# Design review of a minibinder against sporulation protein YqfC

The binder covered a largely β-strand surface on sporulation protein YqfC from an Oscillospiraceae bacterium. Two stretches of the target chain formed this site, offering hydrophobic side chains alongside backbone groups available for hydrogen bonding.

Target sequence: MKKRMGKRAVSARKSKKEQLSGLLDIPLDMVADVPHITMNDNRELSIENYKSIEVYEPVRICLRCKTYCIVITGNRLEINAITDEEILIHGDINSLSFL

Starting binder, 94 residues: GPVKRYKENIERLEKKYLAEGYSPKEAHVLALIMAPIIEAVEEYKKKIDILAVQFLIAKKKAKGDPEYAKIAEEIYEELMEVFEIVLEKAEREN

Modelled complex:
């Protein structure tokens, strides 16, 4: 009996805790779900938390992310490394756009 | 869930085919035929993207280091296995 009542009481506190956790989770979810972009000069670009590649051309790379596409324009653009978490792009980078 | 995503894919494909000049009925029928194939590809899209780009990287490096030709062949085989899975999934959802 006490375990079951404690579980229900814990469940009610979890409901309030879930509301507070939801507030705490909102910033973490936004950080975890958004791209993290690091750029060295206009020659190297690292992008974390992408979803897929929509365009891969020497003058234009488009990456689908959760809420927008990152459009990279330039010359001799190449992906030099790729994992499920990160893309590393080299080349002459002219612009970044968010669409 | 999956029904909502499927309806959204049908709507996107329908718009695409209308823009290509198909009639509304034609666009709808084509969207219904293609949707399970597109959905299967989208589920594995990231893995396909990674393997395809890694293959291109290995092929480029193979010009200067023959060991990368072997690596490229291994990646190509993995990519083909993924395509087989995608095709099987698309048939089951048809």
């Amino acid at each position: 009996m006490k375990k079951r009542m404690g579980k229900r009481a814990v469940s009610a506190r979890k409901s309030k805790k879930e509301q507070l956790s939801g507030l705490l989770d909102i910033p973490l979810d936004m950080v975890a779900d958004v791209p993290h972009i690091t750029m060295n000069d206009n020659r190297e670009l690292s992008i974390e938390n992408y979803k897929s590649i929509e365009v891969y051309e020497p003058v234009r790379i488009c990456l689908r992310c959760k809420t927008y596409c990152i459009v990279i324009t330039g010359n001799r653009l190449e992906i030099n490394a790729i994992t499920d978490e990160e893309i590393l792009i080299h080349g002459d980078i002219n612009s970044l756009s968010f669409l | 869930g999956p029904v909502k995503r499927y309806k959204e894919n049908i709507e996107r494909l329908e718009k695409k085919y209308l823009a290509e000049g198909y009639s509304p009925k034609e666009a709808h029928v084509l969207a219904l035929i293609m949707a399970p194939i597109i959905e299967a590809v989208e589920e594995y899209k990231k893995k396909i993207d990674i393997l395809a780009v890694q293959f291109l990287i290995a092929k480029k490096k193979a010009k200067g280091d023959p060991e990368y030709a072997k690596i490229a062949e291994e990646i190509y085989e993995e990519l083909m296995e993924v395509f087989e899975i995608v095709l099987e999934k698309a048939e089951r959802e048809n």

All structures and binding changes described here were computational predictions, not experimental observations.

The starting binder made contact through helix 3. Its Lys45, Lys46, Asp49 and Gln54 hydrogen-bonded to the target backbone, its Ile50, Val53, Leu56 and Ile57 supplied nonpolar packing, and its Lys60 paired with target Glu78. Each mutant was made by editing the best binder so far, called the parent, and was compared with it.

## 1. Ile50 to Trp and Ile57 to Tyr

The mutant combining Ile50 to Trp with Ile57 to Tyr was predicted to be a far worse binder than the parent. Ile50 had rested on target Ile82, Thr83 and Asp84, and Ile57 on target Ile79, Asn80 and Ala81. The mutant could not be placed reliably, suggesting that one or both aromatic rings were too bulky for this stretch.

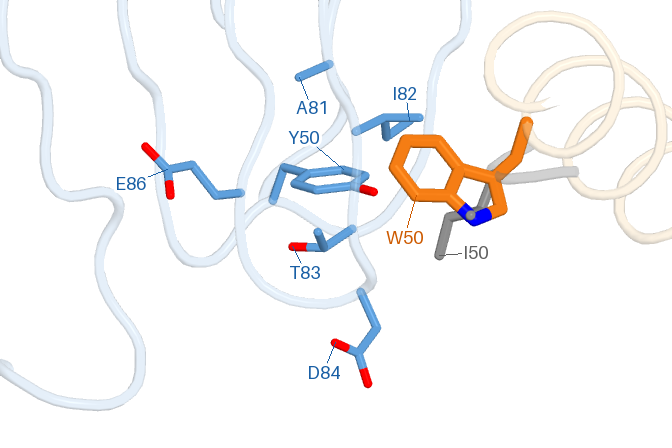
Ile50 to Trp near target Tyr50, Ile82, Thr83 and Asp84, with the old side chain gray, the new one orange and target residues blue. Only one of the repeated predictions is pictured each time, with dashes for its possible hydrogen bonds; the description keeps to bonds found in a majority of the models.

## 2. Ile50 to Val and Lys89 to Ile

With Ile50 to Val and Lys89 to Ile, predicted affinity was raised, and this mutant became the parent. Valine, one carbon smaller, kept the contacts with target Ile82, Thr83 and Asp84, while a shift in pose brought binder Lys46 against target Lys51. Position 89, in helix 4, made no lasting contact before or after. Neither edit was tried alone, so the gain belonged to the pair.

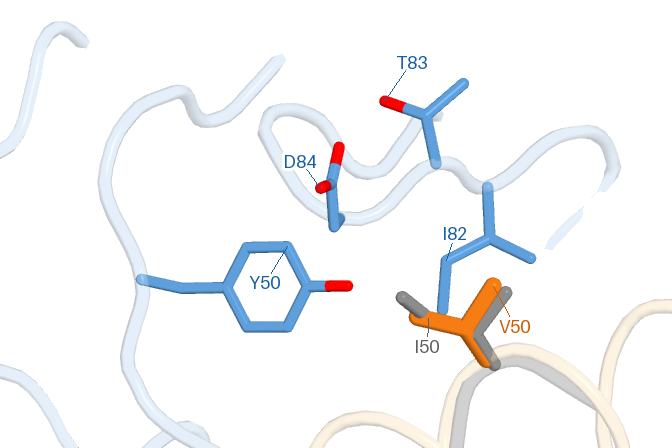
Ile50 to Val beside target Tyr50, Ile82, Thr83 and Asp84.

## 3. Lys46 to Arg and Val53 to Phe

After Lys46 to Arg and Val53 to Phe, modelled engagement of the target waned sharply. Lys46 had bonded to the backbone of target Tyr50 and Asp84, and Val53 had nestled among target Tyr56, Ile79 and Ile82. No dependable complex emerged, and either larger side chain may have spoiled a close fit.

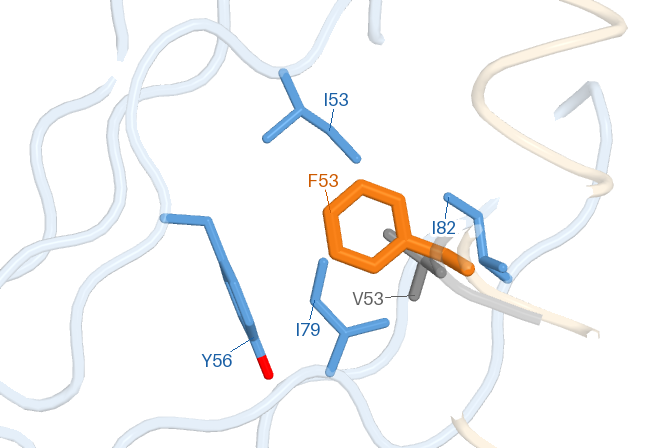
Val53 to Phe among target Ile53, Tyr56, Ile79 and Ile82.

## 4. Glu77 to Lys

The Glu77 to Lys mutant was predicted to be about as good a binder as the parent, which was retained. This helix 4 position had no stable contact with the target under either charge, consistent with the neutral result.

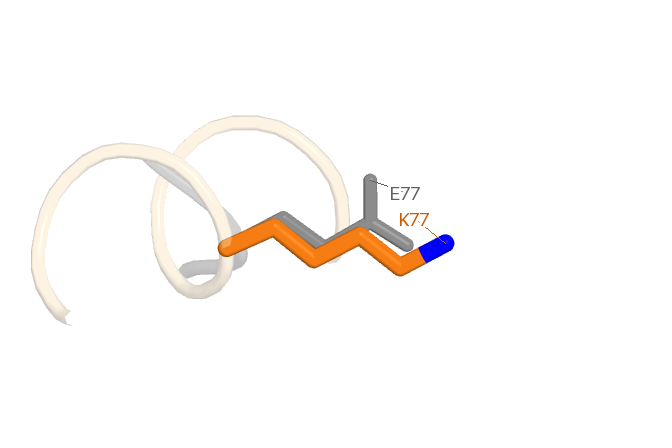
Glu77 to Lys, with no target residue near enough to draw.

## 5. Lys45 to Tyr and Lys60 to Asn

Lys45 to Tyr with Lys60 to Asn lowered the computed affinity. Tyr45 lost the hydrogen bond to the backbone of target Ile53, and the short, neutral Asn60 only grazed target Glu78, giving up the salt bridge. The binder shifted, parting its Val53 from target Tyr56. A new bond from the binder's Gly1 backbone to target Asp29 apparently did not compensate.

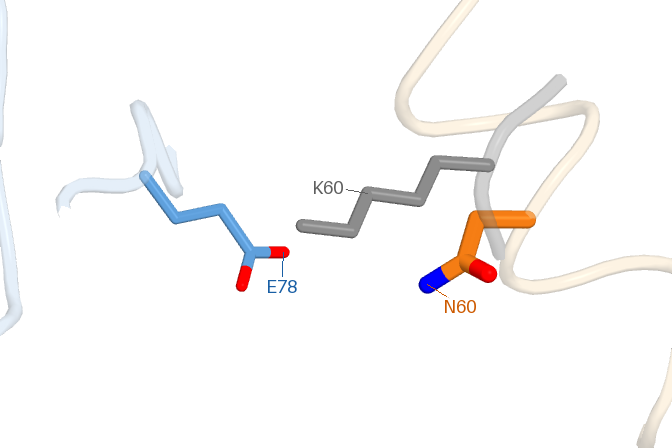
Lys60 to Asn opposite target Glu78.

## 6. Asp49 to Phe and Leu56 to Phe

Predicted engagement by the mutant carrying Asp49 to Phe and Leu56 to Phe fell steeply. Asp49 had touched target Ile53 and bonded to its backbone, whereas Leu56 had only brushed target Tyr56. The mutant had no trustworthy pose. A phenylalanine side chain cannot supply that hydrogen bond, though added bulk at either position may also have mattered.

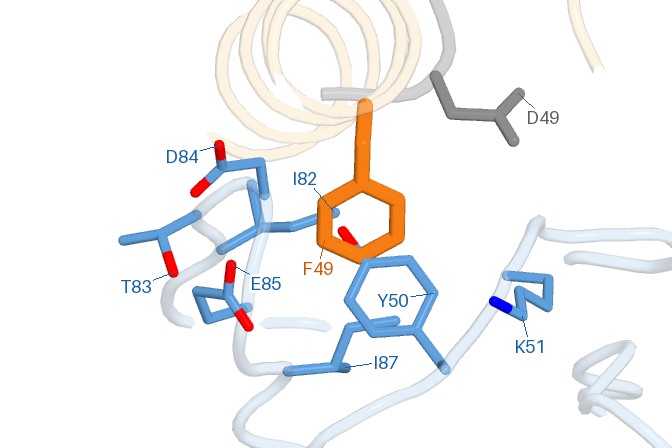
Asp49 to Phe with target Tyr50, Lys51, Ile82 and Asp84.

## 7. Arg5 to Glu

The Arg5 to Glu mutant was a far better binder in the predictions and became the parent. Neither residue at this helix 1 position held a contact with the target, but the pose shifted and helix 2 joined the interface. Binder Ile33 packed against target Ile53 and Tyr56, and binder Met34 against target Val55. Meanwhile, binder Val50 left target Thr83, and binder Val53 left target Tyr56.

The added hydrophobic packing plausibly accounted for the gain. The contacts did not explain how a charge reversal outside the interface brought it about.

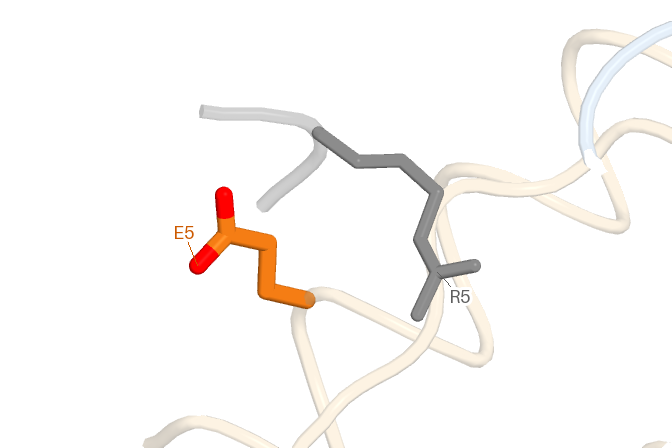
Arg5 to Glu, with no target residue within drawing range.

## 8. Asp49 to Glu

Asp49 to Glu greatly lowered predicted affinity relative to the new parent. Glutamate kept the charge and the bond to the backbone of target Ile53, but leaned on target Ser52 instead. The pose moved, and binder Ile33 and Met34 lost packing they had just gained. One extra methylene seemed enough to disturb the spacing that let helix 2 reach the target.

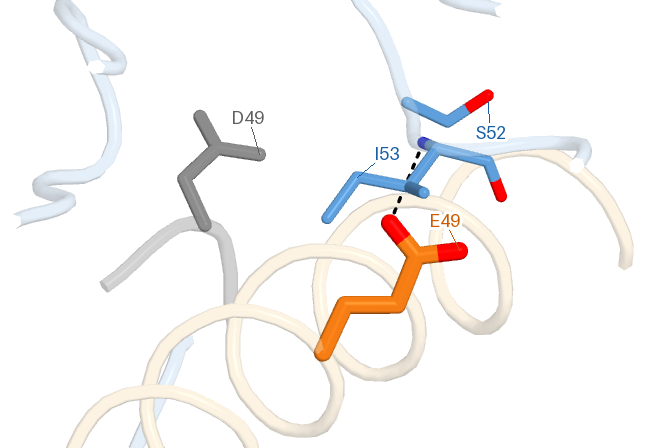
Asp49 to Glu beside target Ser52 and Ile53.

## 9. Lys46 to Trp and Leu56 to His

With Lys46 to Trp and Leu56 to His, computed engagement weakened severely. Lys46 had bridged the target loops at Tyr50 and Asp84, and Leu56 had lain against target Tyr56. No reliable arrangement was found for the mutant. A rigid indole probably could not reproduce the lysine's bridge, and histidine offered a more polar packing surface than leucine.

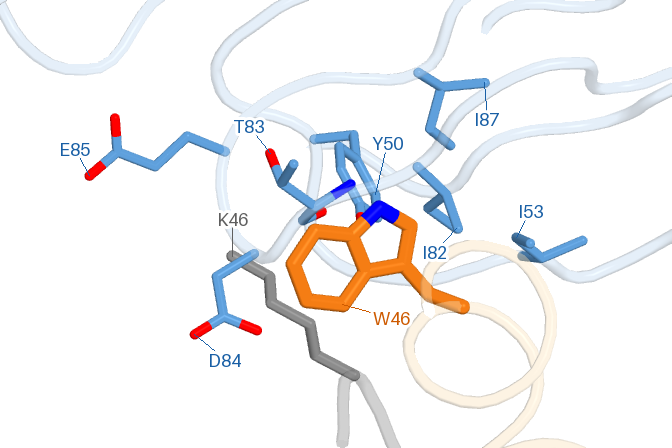
Lys46 to Trp near target Tyr50, Ile53, Ile82 and Asp84.

## 10. Ile33 to Glu

The Ile33 to Glu mutant was modelled as a much poorer binder than the parent. Ile33 had covered target Ile53 and Tyr56, but glutamate found no steady partner. As the pose shifted, neighbouring Met34 also came away from target Val55, Tyr56 and Glu57. The cost of burying a charge on this hydrophobic patch likely drove helix 2 off it.

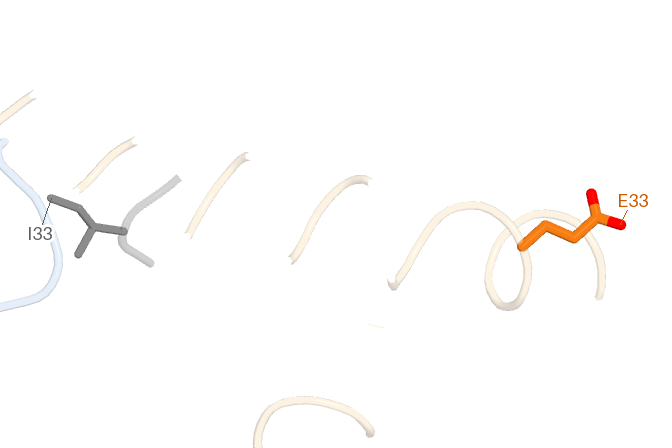
Ile33 to Glu, with no target residue close enough to show.

## 11. Met34 to Val and Asp49 to Tyr

For Met34 to Val with Asp49 to Tyr, expected affinity was lowered by a wide margin. Val34 kept target Val55 and Tyr56 while trading Glu57 for Glu54. Tyr49 spread over target Tyr50, Ser52 and Ile53 and still bonded to the Ile53 backbone. In the shifted pose, however, binder Lys45 moved its hydrogen bond from target Ile53 to Lys51, and binder Ile33 lost target Tyr56. The new contacts apparently displaced more useful ones.

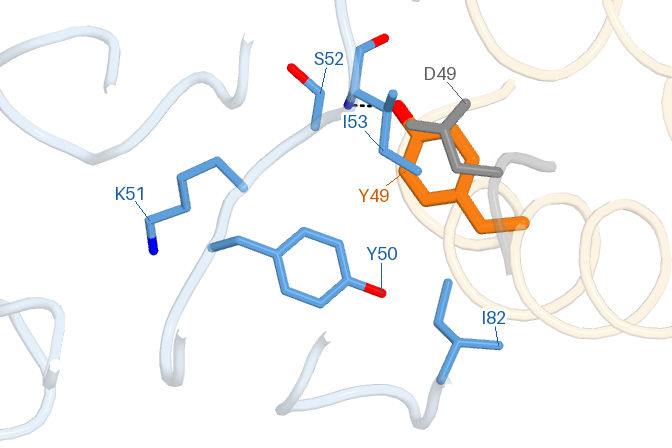
Asp49 to Tyr against target Tyr50, Lys51, Ser52 and Ile53.

## 12. Ile33 to Phe and Lys46 to Ser

Following Ile33 to Phe and Lys46 to Ser, predicted engagement waned greatly. Phe33 still covered target Ile53 and Tyr56, but binder Met34 lost its packing as the pose moved. Ser46 scarcely reached target Lys51 and Asp84 and made neither of the lysine's hydrogen bonds. Serine was probably too short, although the larger ring at position 33 could have contributed.

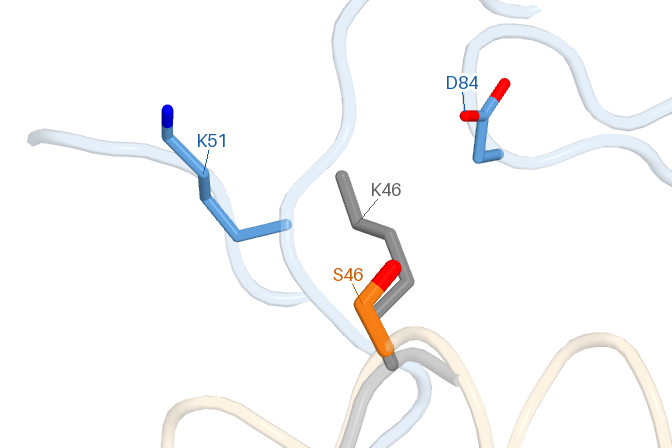
Lys46 to Ser near target Lys51 and Asp84.

## 13. Val50 to Pro

The Val50 to Pro mutant was predicted to bind far worse than the parent. Val50 had sat against target Ile82, and the proline version yielded no credible complex. Proline lacks the backbone NH needed for helical hydrogen bonding, so it probably distorted helix 3 at the centre of the interface.

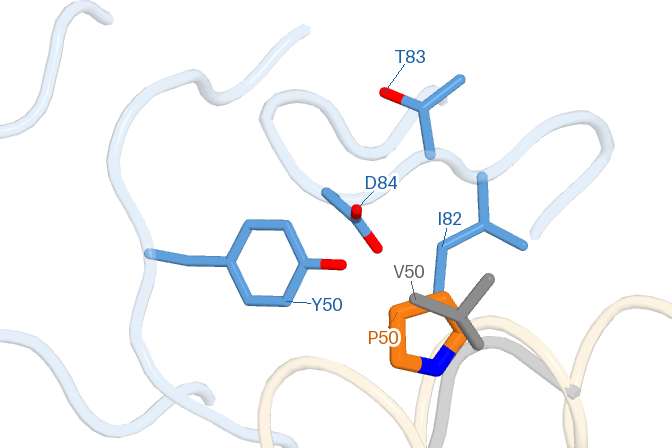
Val50 to Pro with target Tyr50, Ile82, Thr83 and Asp84.

## 14. Lys45 to Arg and Leu56 to Val

Together, Lys45 to Arg and Leu56 to Val lowered modelled affinity drastically. Lys45 had lain along target Ser52 and bonded to the backbone of target Ile53, while Leu56 had met target Tyr56. Although both edits preserved chemical class, the mutant's placement was uncertain, hinting that shape or reach mattered at one or both sites.

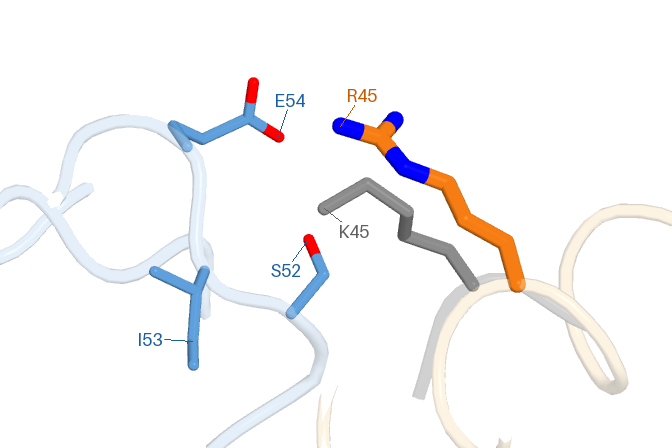
Lys45 to Arg beside target Ser52, Ile53 and Glu54.

## 15. Gln54 to Gly

Computed engagement by the Gln54 to Gly mutant dropped heavily. Glutamine had both packed against target Ile82 and bonded to its backbone, whereas glycine hardly touched it. The binder shifted, and its Ile33 and Met34 lost packing. Removal of the anchoring side chain and glycine's weak helix preference were both plausible causes.

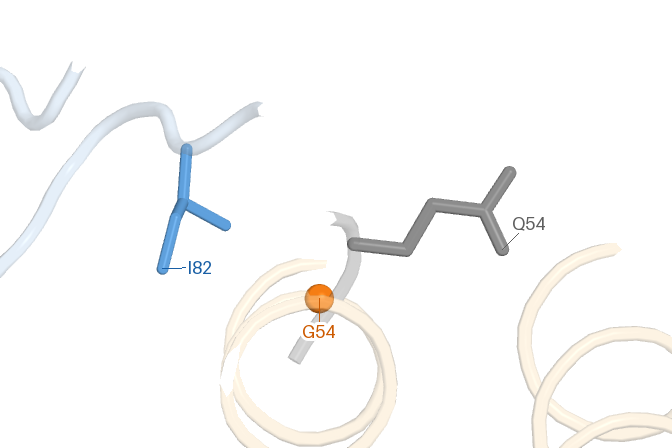
Gln54 to Gly next to target Ile82.

## 16. Lys45 to Gln and Val53 to Leu

The mutant with Lys45 to Gln and Val53 to Leu was predicted to be a far weaker binder, and it adopted a different pose. Gln45 lost the lysine's hold on target Ser52 and Ile53. Leu53 kept target Ile82 but exchanged Ile79 for Tyr56. The missing hydrogen bond, the extra bulk or both could have reoriented the binder.

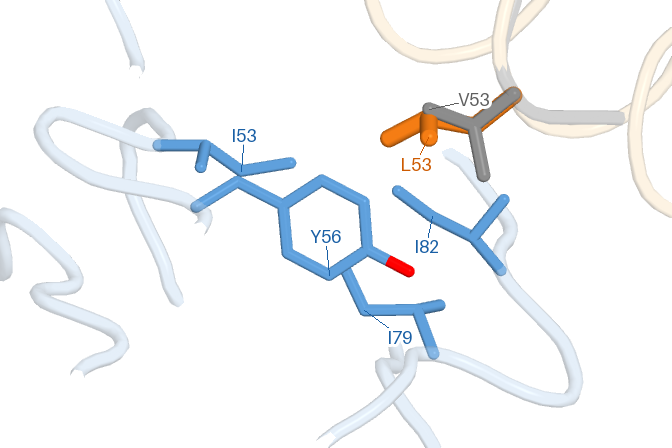
Val53 to Leu among target Ile53, Tyr56, Ile79 and Ile82.

## 17. Lys46 to Arg

Made alone, Lys46 to Arg lowered predicted affinity sharply. Arginine kept the bond to the backbone of target Asp84, but the shifted pose lacked its bond to target Tyr50 and the packing against target Tyr50, Lys51 and Asp84. Positive charge was therefore insufficient, and lysine's compact amino group probably fitted between the loops better than a broad guanidinium.

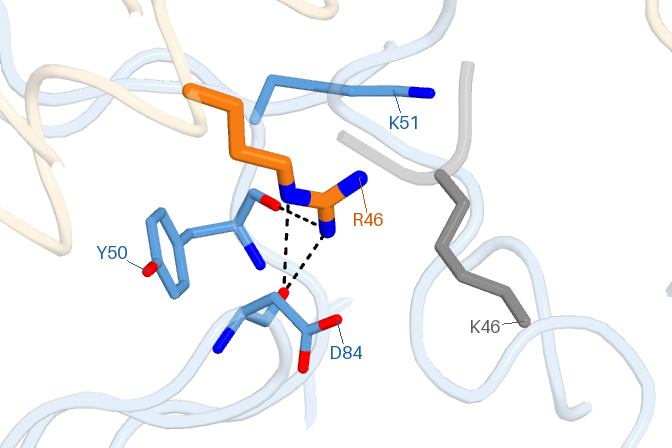
Lys46 to Arg with target Tyr50, Lys51 and Asp84.

## 18. Ile57 to Trp

Modelled engagement by the Ile57 to Trp mutant waned, and the parent was kept. Isoleucine had packed against target Asn80 and Ala81, but tryptophan merely skimmed Asn80. Binder Val53 regained target Tyr56 as the pose shifted, yet the large ring seemed unable to settle where the smaller branched chain had.

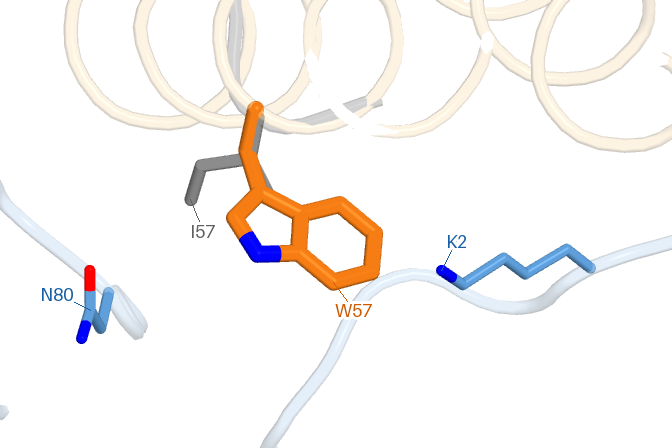
Ile57 to Trp near target Lys2 and Asn80.

## What the target wanted from a binder

The best design was mutant 7, which carried Arg5 to Glu, Ile50 to Val and Lys89 to Ile. It was predicted to bind far better than the starting design, with a confidently modelled interface.

Final binder: GPVKEYKENIERLEKKYLAEGYSPKEAHVLALIMAPIIEAVEEYKKKIDVLAVQFLIAKKKAKGDPEYAKIAEEIYEELMEVFEIVLEIAEREN

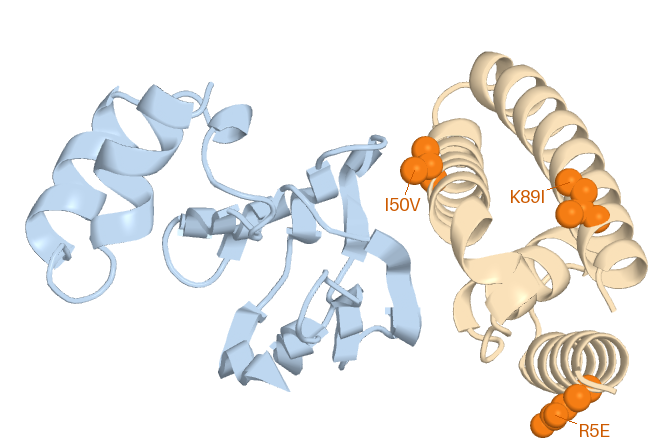
The final complex, with the target pale blue, the binder pale orange and side chains that differ from the start as orange spheres.

The predictions favored precisely sized polar side chains on binder helix 3, bonded to the target backbone: Lys45 and Asp49 to target Ile53, Lys46 to target Tyr50 and Asp84, and Gln54 to target Ile82. Binder Lys60 added a salt bridge to target Glu78, although neither it nor Lys45 was edited alone.

They also favored aliphatic packing around those bonds. Binder Val50, Val53 and Ile57 covered the target strand from Ile79 to Ile82, while binder Ile33, Met34 and Leu56 covered the patch around target Ile53, Val55 and Tyr56. The helix 2 contacts arrived with Glu5, making that residue worth keeping despite its position outside the interface.

The predictions argued against aromatic bulk on the contact face of helix 3, proline at binder position 50, glycine at 54 and a negative charge at 33. Even charge-preserving edits at positions 46 and 49 were costly, suggesting that side-chain length and shape had to be matched as carefully as chemistry.